Interviewer: What chemical problem does this site pose?

Designer: The target, a polymerase nucleotidyl transferase domain-containing protein from Chloroflexota, presents clustered aspartates beside exposed hydrophobic side chains and polar helix surfaces. A binder has to cover the greasy parts without stranding charges or hydrogen-bonding groups. All structures and changes in binding here are predictions, not measurements.

Interviewer: The target sequence is MATSNPSRVKIKIPKKELIALCRRYQVQKLALFGSVLGNNFSADSDVDVLVSFLPNARIGLLTFSRLQRELAELFHRPVDLVPMDGLKPLIRDSVLADIEEIYAA

The starting nanobody, numbered sequentially along its chain, is QVQLVESGGGSAQPGGSLRLSCAVSGSLDNVLSAGWFRQAPGKQRELVARIYAYSGSINYADSVKGRFTISRDNGWNTVYLQSNSLKPEDSAVYYCNVRDLNAVSVRVENYWGQGTQVTVSS

Structure prediction before any mutation:
């Protein structure tokens, strides 16, 4: 979780709204990865977001797409939403080792 | 080594159509999205259309909604842009972009093609 400084998260996270959104969509964990954490982040950059859902959540493609859109509205930027279990097993542990968690249930 | 090569550009009359193709060679690991951007002389590169791999959603620039359609094959080996009802203001170099989460570096890689010129007569 980002603290006072140094923070590598290059966007403002509206915590109250994020918590409400994540609860509504039964999110277990939401994390940032990719350029939003790095030096190459720009005004044009997408925000890359990893998501996992609570064990009993039944999240279909339409609901997943709606969450992606609502996150984009919240961050005022395009969001590329990636399910954690959609990552190939070979790279999953390596990706999860370099993320910034912004919500956990 | 990933390479993107655009084709299908050229000249068109107003109201005409062009179908742009982006051939992807090399190995992609985890495609996040693919899209088309364009740049006219003296202007900044702008998004035209993007398709997201996991959500399946598509984002179009307002200036092309209803006229352009992005699509791709199942393997992300080819990305298409069907460009209908062309206008002189659509004249630009069109670039294909693929965002891929690289399995070795575990970084998001942005791959760009060299571009294909679209010219719509005024």
């Amino acid at each position: 979780m980002a603290t006072s400084n140094p923070s590598r998260v290059k966007i403002k996270i509206p915590k109250k709204e994020l918590i409400a959104l994540c609860r509504r969509y039964q999110v277990q964990k939401l994390a940032l990865f990719g350029s939003v954490l790095g030096n190459n982040f720009s005004a044009d950059s997408d925000v890359d977001v990893l998501v996992s859902f609570l064990p009993n959540a039944r999240i279909g493609l339409l609901t997943f797409s709606r969450l992606q859109r609502e996150l984009a509205e919240l961050f005022h930027r395009p969001v590329d939403l990636v399910p954690m279990d959609g990552l190939k097993p070979l790279i999953r542990d390596s990706v999860l080792a370099d993320i910034e968690e912004i919500y956990a249930a | 080594q990933v390479q993107l090569v655009e084709s299908g550009g050229g000249s068109a009359q107003p109201g005409g159509s062009l179908r742009l193709s982006c051939a992807v060679s090399g190995s992609l690991d985890n495609v996040l999205s693919a899209g088309w951007f364009r740049q006219a002389p003296g202007k900044q590169r702008e998004l035209v259309a993007r398709i997201y791999a996991y959500s399946g959603s598509i984002n179009y620039a307002d200036s092309v909604k209803g006229r352009f359609t992005i699509s791709r094959d199942n393997g992300w080996n080819t990305v298409y842009l069907q460009s209908n009802s062309l206008k002189p203001e659509d004249s630009a170099v069109y670039y294909c972009n693929v965002r891929d989460l690289n399995a070795v570096s575990v970084r998001v890689e942005n791959y760009w093609g060299q571009g294909t010129q679209v010219t719509v007569s005024s």

What happens with Arg50His/Leu101Tyr?

Designer: Predicted affinity falls sharply. In the binder's CDR2, Arg50 forms a salt bridge with target Asp46, which histidine hardly reaches. In CDR3, Leu101 rests against target Phe33, Ile91 and Val95; tyrosine keeps these and adds hydrogen bonds to Ser94 and the Val95 backbone. Binder Ser57 also loses its bond to target Gln68. Neither substitution can be blamed alone.

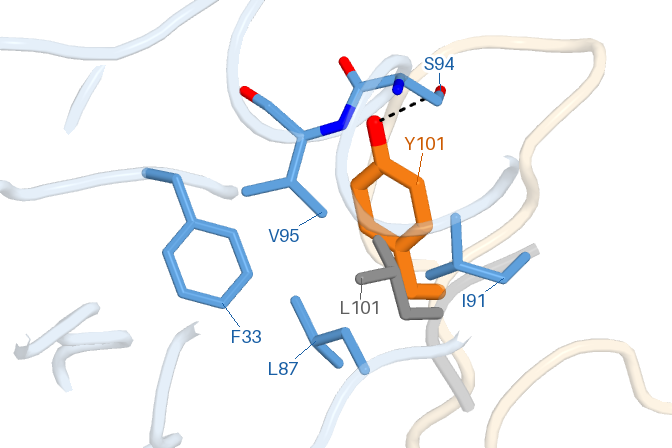
Leu101Tyr beside target Phe33, Ile91, Ser94 and Val95, with the old side chain gray, the new one orange and target residues blue. Only one of the repeated predictions is pictured each time, with dashes for its possible hydrogen bonds; only those that persist from model to model count as bonds in the text.

Interviewer: And Tyr52Lys/Tyr54Trp?

Designer: Predicted affinity is far lower, and the mutant has no reliable pose. In the incumbent, still the starting design, CDR2's Tyr52 lies against target Asp80. Tyr54 covers target Val82, Pro83 and Gly86 and bonds to the Gly86 backbone. Losing the first ring or enlarging the second could spoil that fit.

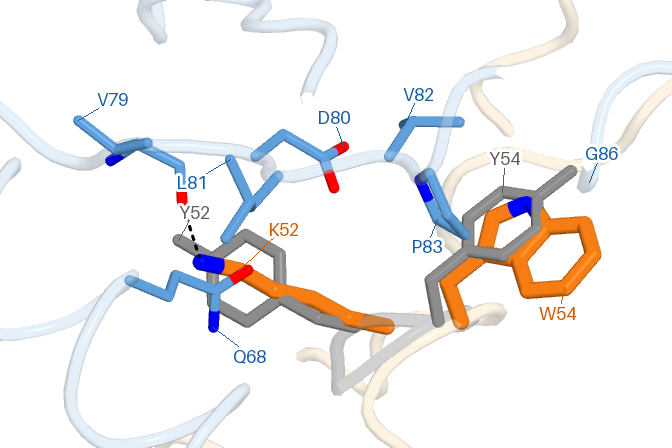
Tyr52Lys/Tyr54Trp near target Asp80, Val82, Pro83 and Gly86.

Interviewer: What does Ser55Arg do?

Designer: Predicted affinity falls steeply, with no dependable placement. This CDR2 serine nestles against target Phe64 and Ser65, hydrogen-bonding to Gln68 and, through its backbone, to Ser65. Arginine is probably too large so close to the helix.

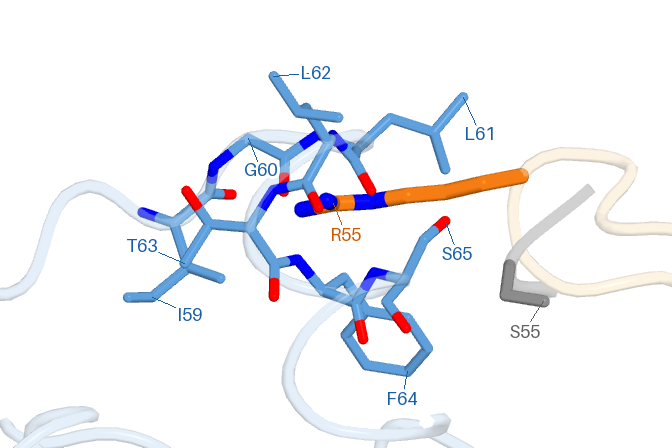
Ser55Arg laid onto the earlier design's pose, near target Leu61, Phe64 and Ser65.

Interviewer: How about Leu101Arg?

Designer: Again predicted affinity is much lower and the pose uncertain. The substitution puts a charge where leucine meets target Phe33, Ile91 and Val95, which likely cannot compensate for stripping away its water.

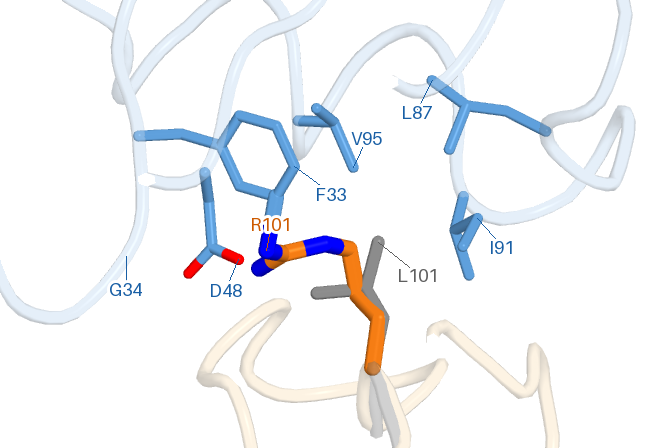
Leu101Arg near target Phe33, Leu87, Ile91 and Val95.

Interviewer: What comes of Ser33Leu/Ser55Gly?

Designer: A large fall in predicted affinity. Binder Ser33, in CDR1, only grazes target Asp80, whereas leucine presses against it. Gly55 retains the backbone bond to target Ser65 but gives up serine's packing and its bond to Gln68. Either a greasy group against a carboxylate or the missing hydroxyl could be responsible.

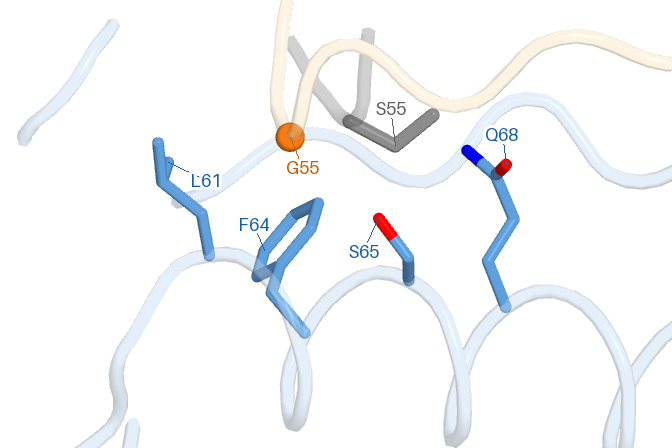
Ser55Gly near target Leu61, Phe64, Ser65 and Gln68.

Interviewer: And Leu32Lys?

Designer: Predicted affinity falls heavily, and no convincing complex emerges. CDR1's Leu32 leans on target Phe33. Although aspartates lie nearby, lysine seems a poor replacement in that nonpolar setting.

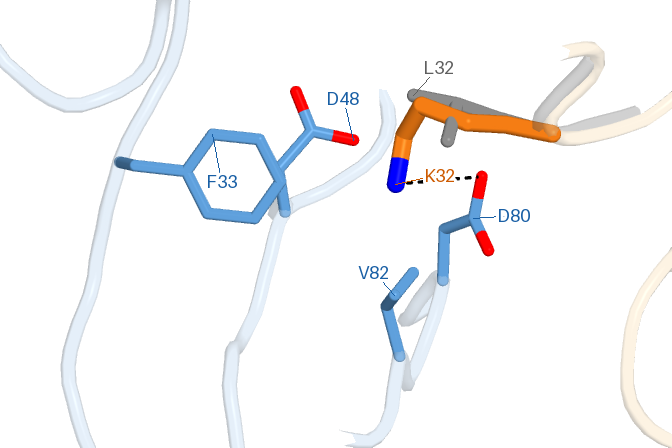
Leu32Lys near target Phe33, Asp48, Asp80 and Val82.

Interviewer: What about Leu101Ala?

Designer: Predicted affinity is lower. Of leucine's partners on the target, alanine loses Phe33 and Val95 and only brushes Ile91. CDR1 picks up contacts with target Leu87, Lys88 and Ile91, but these apparently cannot replace the missing hydrophobic bulk.

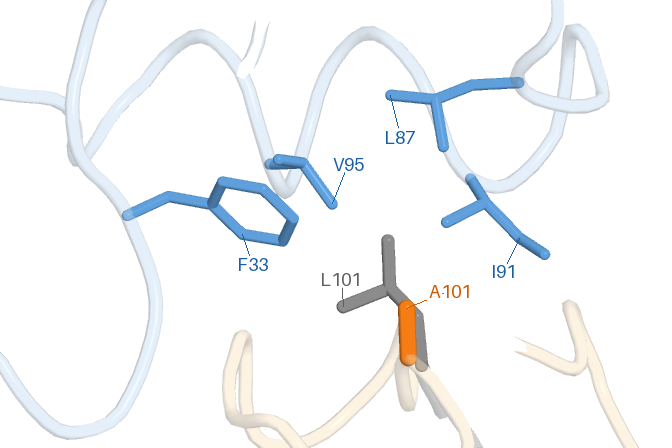
Leu101Ala near target Phe33, Leu87, Ile91 and Val95.

Interviewer: How does Ser33Arg/Leu101Trp fare?

Designer: Predicted affinity is essentially unchanged, so the incumbent stays. Binder Arg33 makes a new salt bridge with target Asp46. Trp101 covers target Phe33 and Val95 and bonds to Ser94, but leaves Ile91. Meanwhile, binder Tyr54 loses its hold on target Gly86. Gains and losses may cancel, though each substitution's share is unknown.

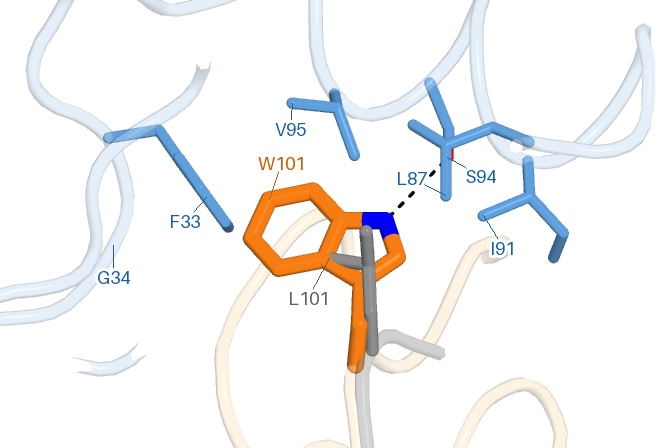
Leu101Trp near target Phe33, Ile91, Ser94 and Val95.

Interviewer: What does Tyr52Phe give?

Designer: Lower predicted affinity. The ring still sits against target Asp80 and now meets Gln68 too, so the contacts don't explain the fall. The hydroxyl may simply suit these polar surroundings better than a bare ring.

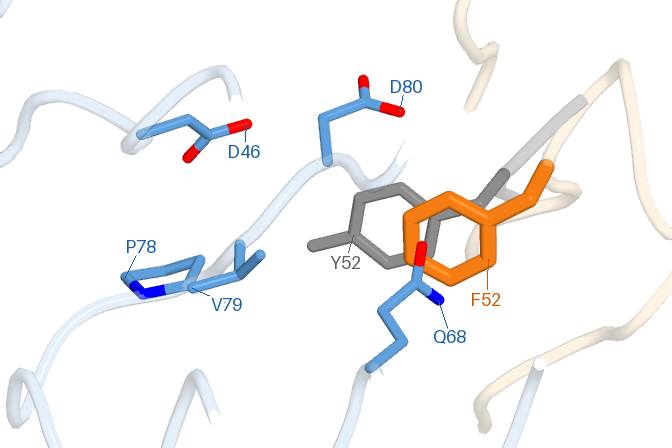
Tyr52Phe near target Asp46, Gln68 and Asp80.

Interviewer: And Ser57Ile?

Designer: Predicted affinity rises, making this mutant the incumbent. The CDR2 serine offers a hydrogen bond to target Gln68, while isoleucine lies across Ser65, Gln68 and Arg69. Broader coverage of the helix is the likely benefit. The gain comes even though binder Arg50 loses its salt bridge with target Asp46, so that bridge looks dispensable here.

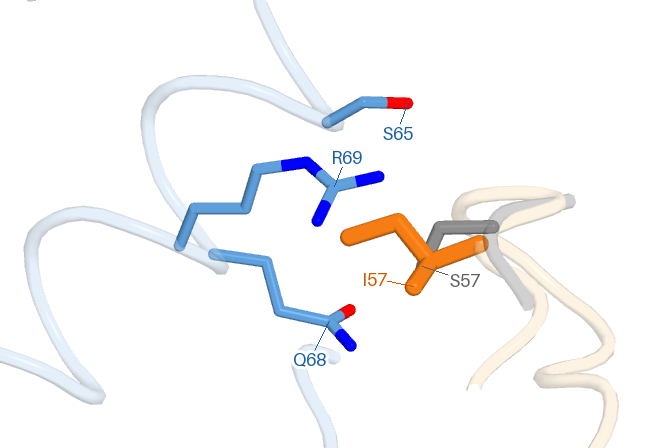
Ser57Ile near target Ser65, Gln68 and Arg69.

Interviewer: On that background, what does Tyr52Leu do?

Designer: Predicted affinity is far lower, without a trustworthy pose. In this incumbent, Tyr52 hydrogen-bonds to target Asp46 as well as lying against Asp80. Leucine supplies neither the flat ring nor the hydroxyl, and both may matter.

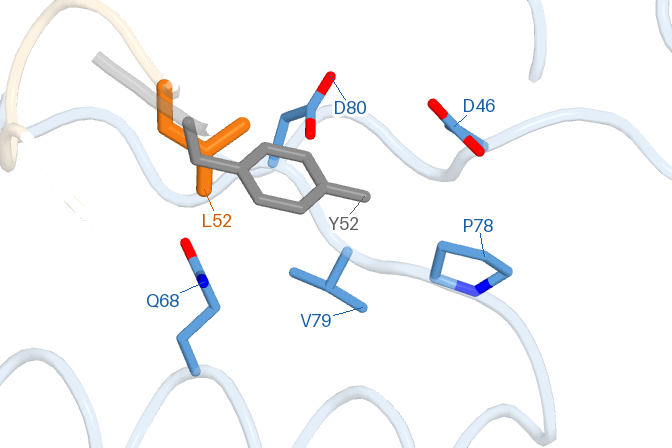
Tyr52Leu near target Asp46, Pro78 and Asp80.

Interviewer: And Tyr52Arg?

Designer: Predicted affinity falls sharply, and the placement is again uncertain. Arginine could in principle pair with target Asp46 or Asp80, tyrosine's partners. Taken with the other mutants at this position, the result suggests that a rigid ring presenting a hydroxyl counts for more than opposite charge.

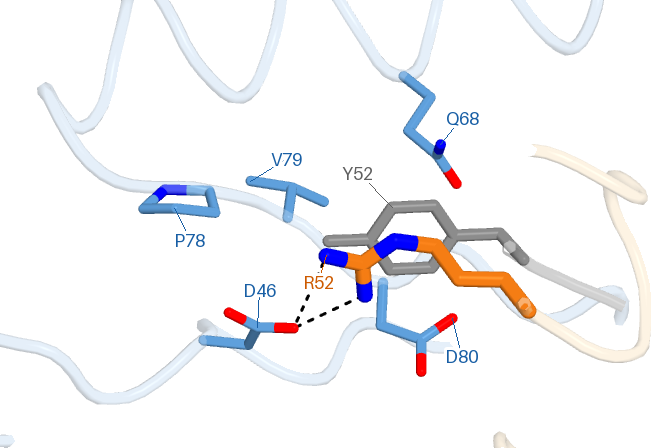
Tyr52Arg near target Asp46, Val79 and Asp80.

Interviewer: What happens with Ala34Gly/Ile57Asn?

Designer: Predicted affinity is higher, and both substitutions carry forward. Asn57 keeps isoleucine's coverage of target Ser65, Gln68 and Arg69, adding hydrogen bonds to Arg69 and to the side chain and backbone of Ser65. Binder Ser55 loses its backbone bond to that serine. An amide plausibly suits this polar helix face, but I can't give it sole credit. CDR1 position 34 has no steady target contact as either alanine or glycine, yet could affect the binder's shape.

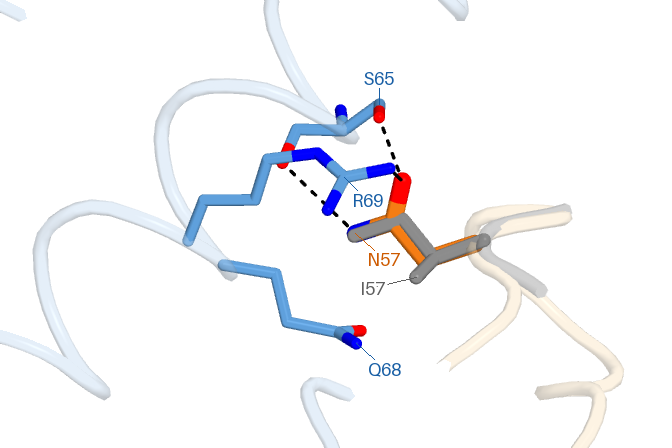
Ile57Asn near target Ser65, Gln68 and Arg69.

Interviewer: What about Asn57Thr?

Designer: Predicted affinity falls. Threonine makes only glancing contact with target Ser65 and Gln68, and asparagine's hydrogen bonds disappear, although binder Ser55 recovers its backbone bond. Like serine, threonine is probably too short to span the helix face to Arg69.

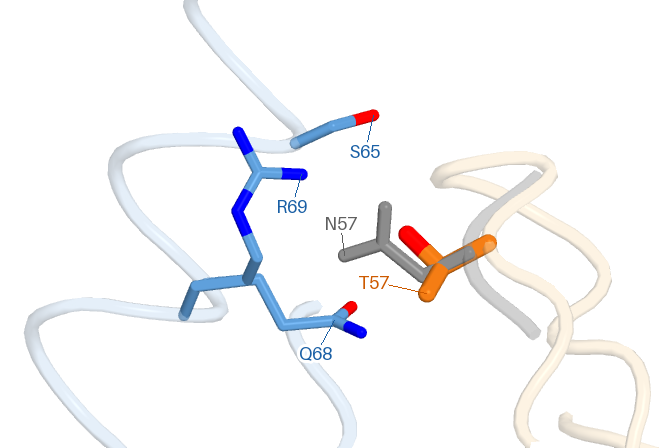
Asn57Thr near target Ser65, Gln68 and Arg69.

Interviewer: How does Tyr54Arg/Val108Met do?

Designer: Its predicted affinity is lower than the incumbent's. Arg54 preserves tyrosine's contacts with target Phe64 and Pro83 and the bond to the Gly86 backbone, but no longer packs against Val82 or Gly86. In CDR3, Met108 keeps valine's contact with target Phe33 and extends to Asp48. Binder Asp29 gains a salt bridge with target Lys88, while binder Leu32 and Val106 lose hydrophobic contacts. Poorer nonpolar packing may be the cost, from either substitution or both.

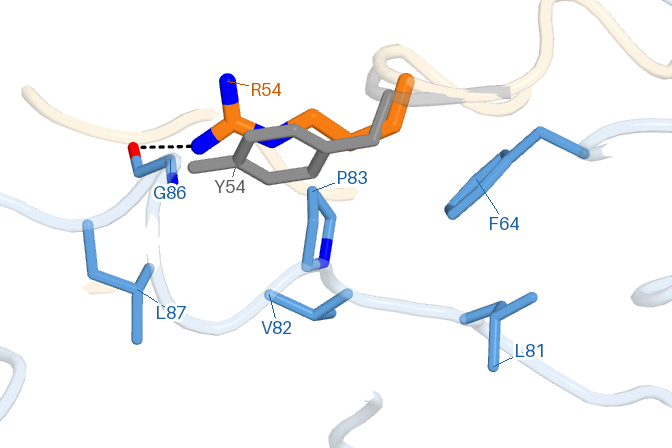
Tyr54Arg near target Phe64, Val82, Pro83 and Gly86.

Interviewer: And Val106Gly?

Designer: Predicted affinity rises, and the mutant becomes the incumbent. CDR3's Val106 rests on target Ser94 and Val95, which glycine scarcely contacts. However, the backbones of binder Ala103 and Val104 now hydrogen-bond to Ser94, and Leu101 reaches target Leu87. Glycine probably lets the loop settle differently against the helix. That seems to outweigh the loss of binder Leu32's contact with target Phe33 and binder Asp29's backbone bond to target Lys88.

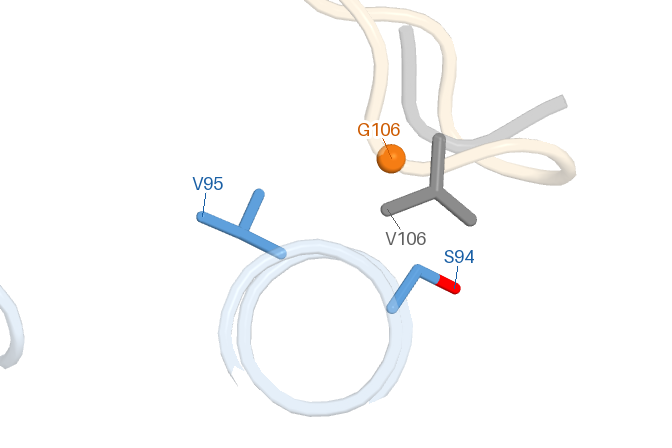
Val106Gly near target Ser94 and Val95.

Interviewer: Which design is best overall?

Designer: The one carrying Ala34Gly/Ser57Asn/Val106Gly. Its predicted affinity is far higher than the starting nanobody's, and its interface is modelled with confidence.

Its sequence is QVQLVESGGGSAQPGGSLRLSCAVSGSLDNVLSGGWFRQAPGKQRELVARIYAYSGNINYADSVKGRFTISRDNGWNTVYLQSNSLKPEDSAVYYCNVRDLNAVSGRVENYWGQGTQVTVSS

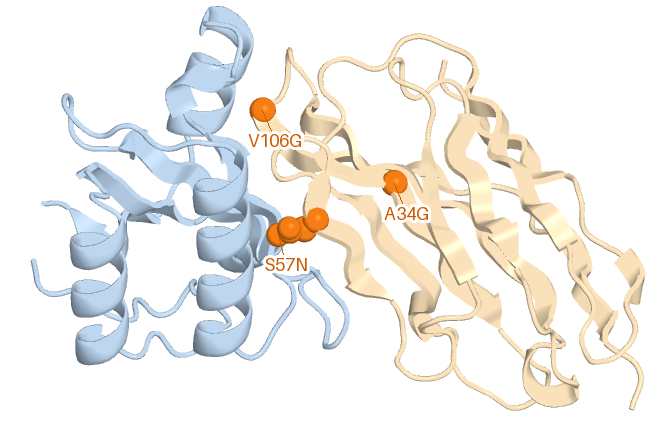
The whole final complex, with the target pale blue, the binder pale orange and side chains that differ from the start as orange spheres.

Interviewer: So what does this target want from a binder?

Designer: In CDR2, the predictions favor tyrosine at 52, against target Asp46 and Asp80, and keeping Tyr54 over target Val82, Pro83 and Gly86, though that ring is only ever replaced alongside another substitution. They favor a small polar serine at 55, beside target Phe64 and Gln68. Position 57 does best with enough reach to cover target Ser65 and Arg69, with asparagine in the best design.

In CDR3, Arg99 pairs with target Asp46, Asp48 and Asp80, although no mutant tests it. The predictions favor hydrophobic bulk at 101, where leucine meets target Leu87, Ile91 and Val95, and glycine at 106, with the neighboring backbone bonding to target Ser94. Binder Val108 covers target Phe33.

They argue against positive charge at binder positions 32, 52, 55 and 101, removing Tyr52's hydroxyl, or shortening the side chains at 57 and 101. The target's aspartates may invite added charge, but predicted affinity seems to depend more on close fit and well-placed hydrogen bonds.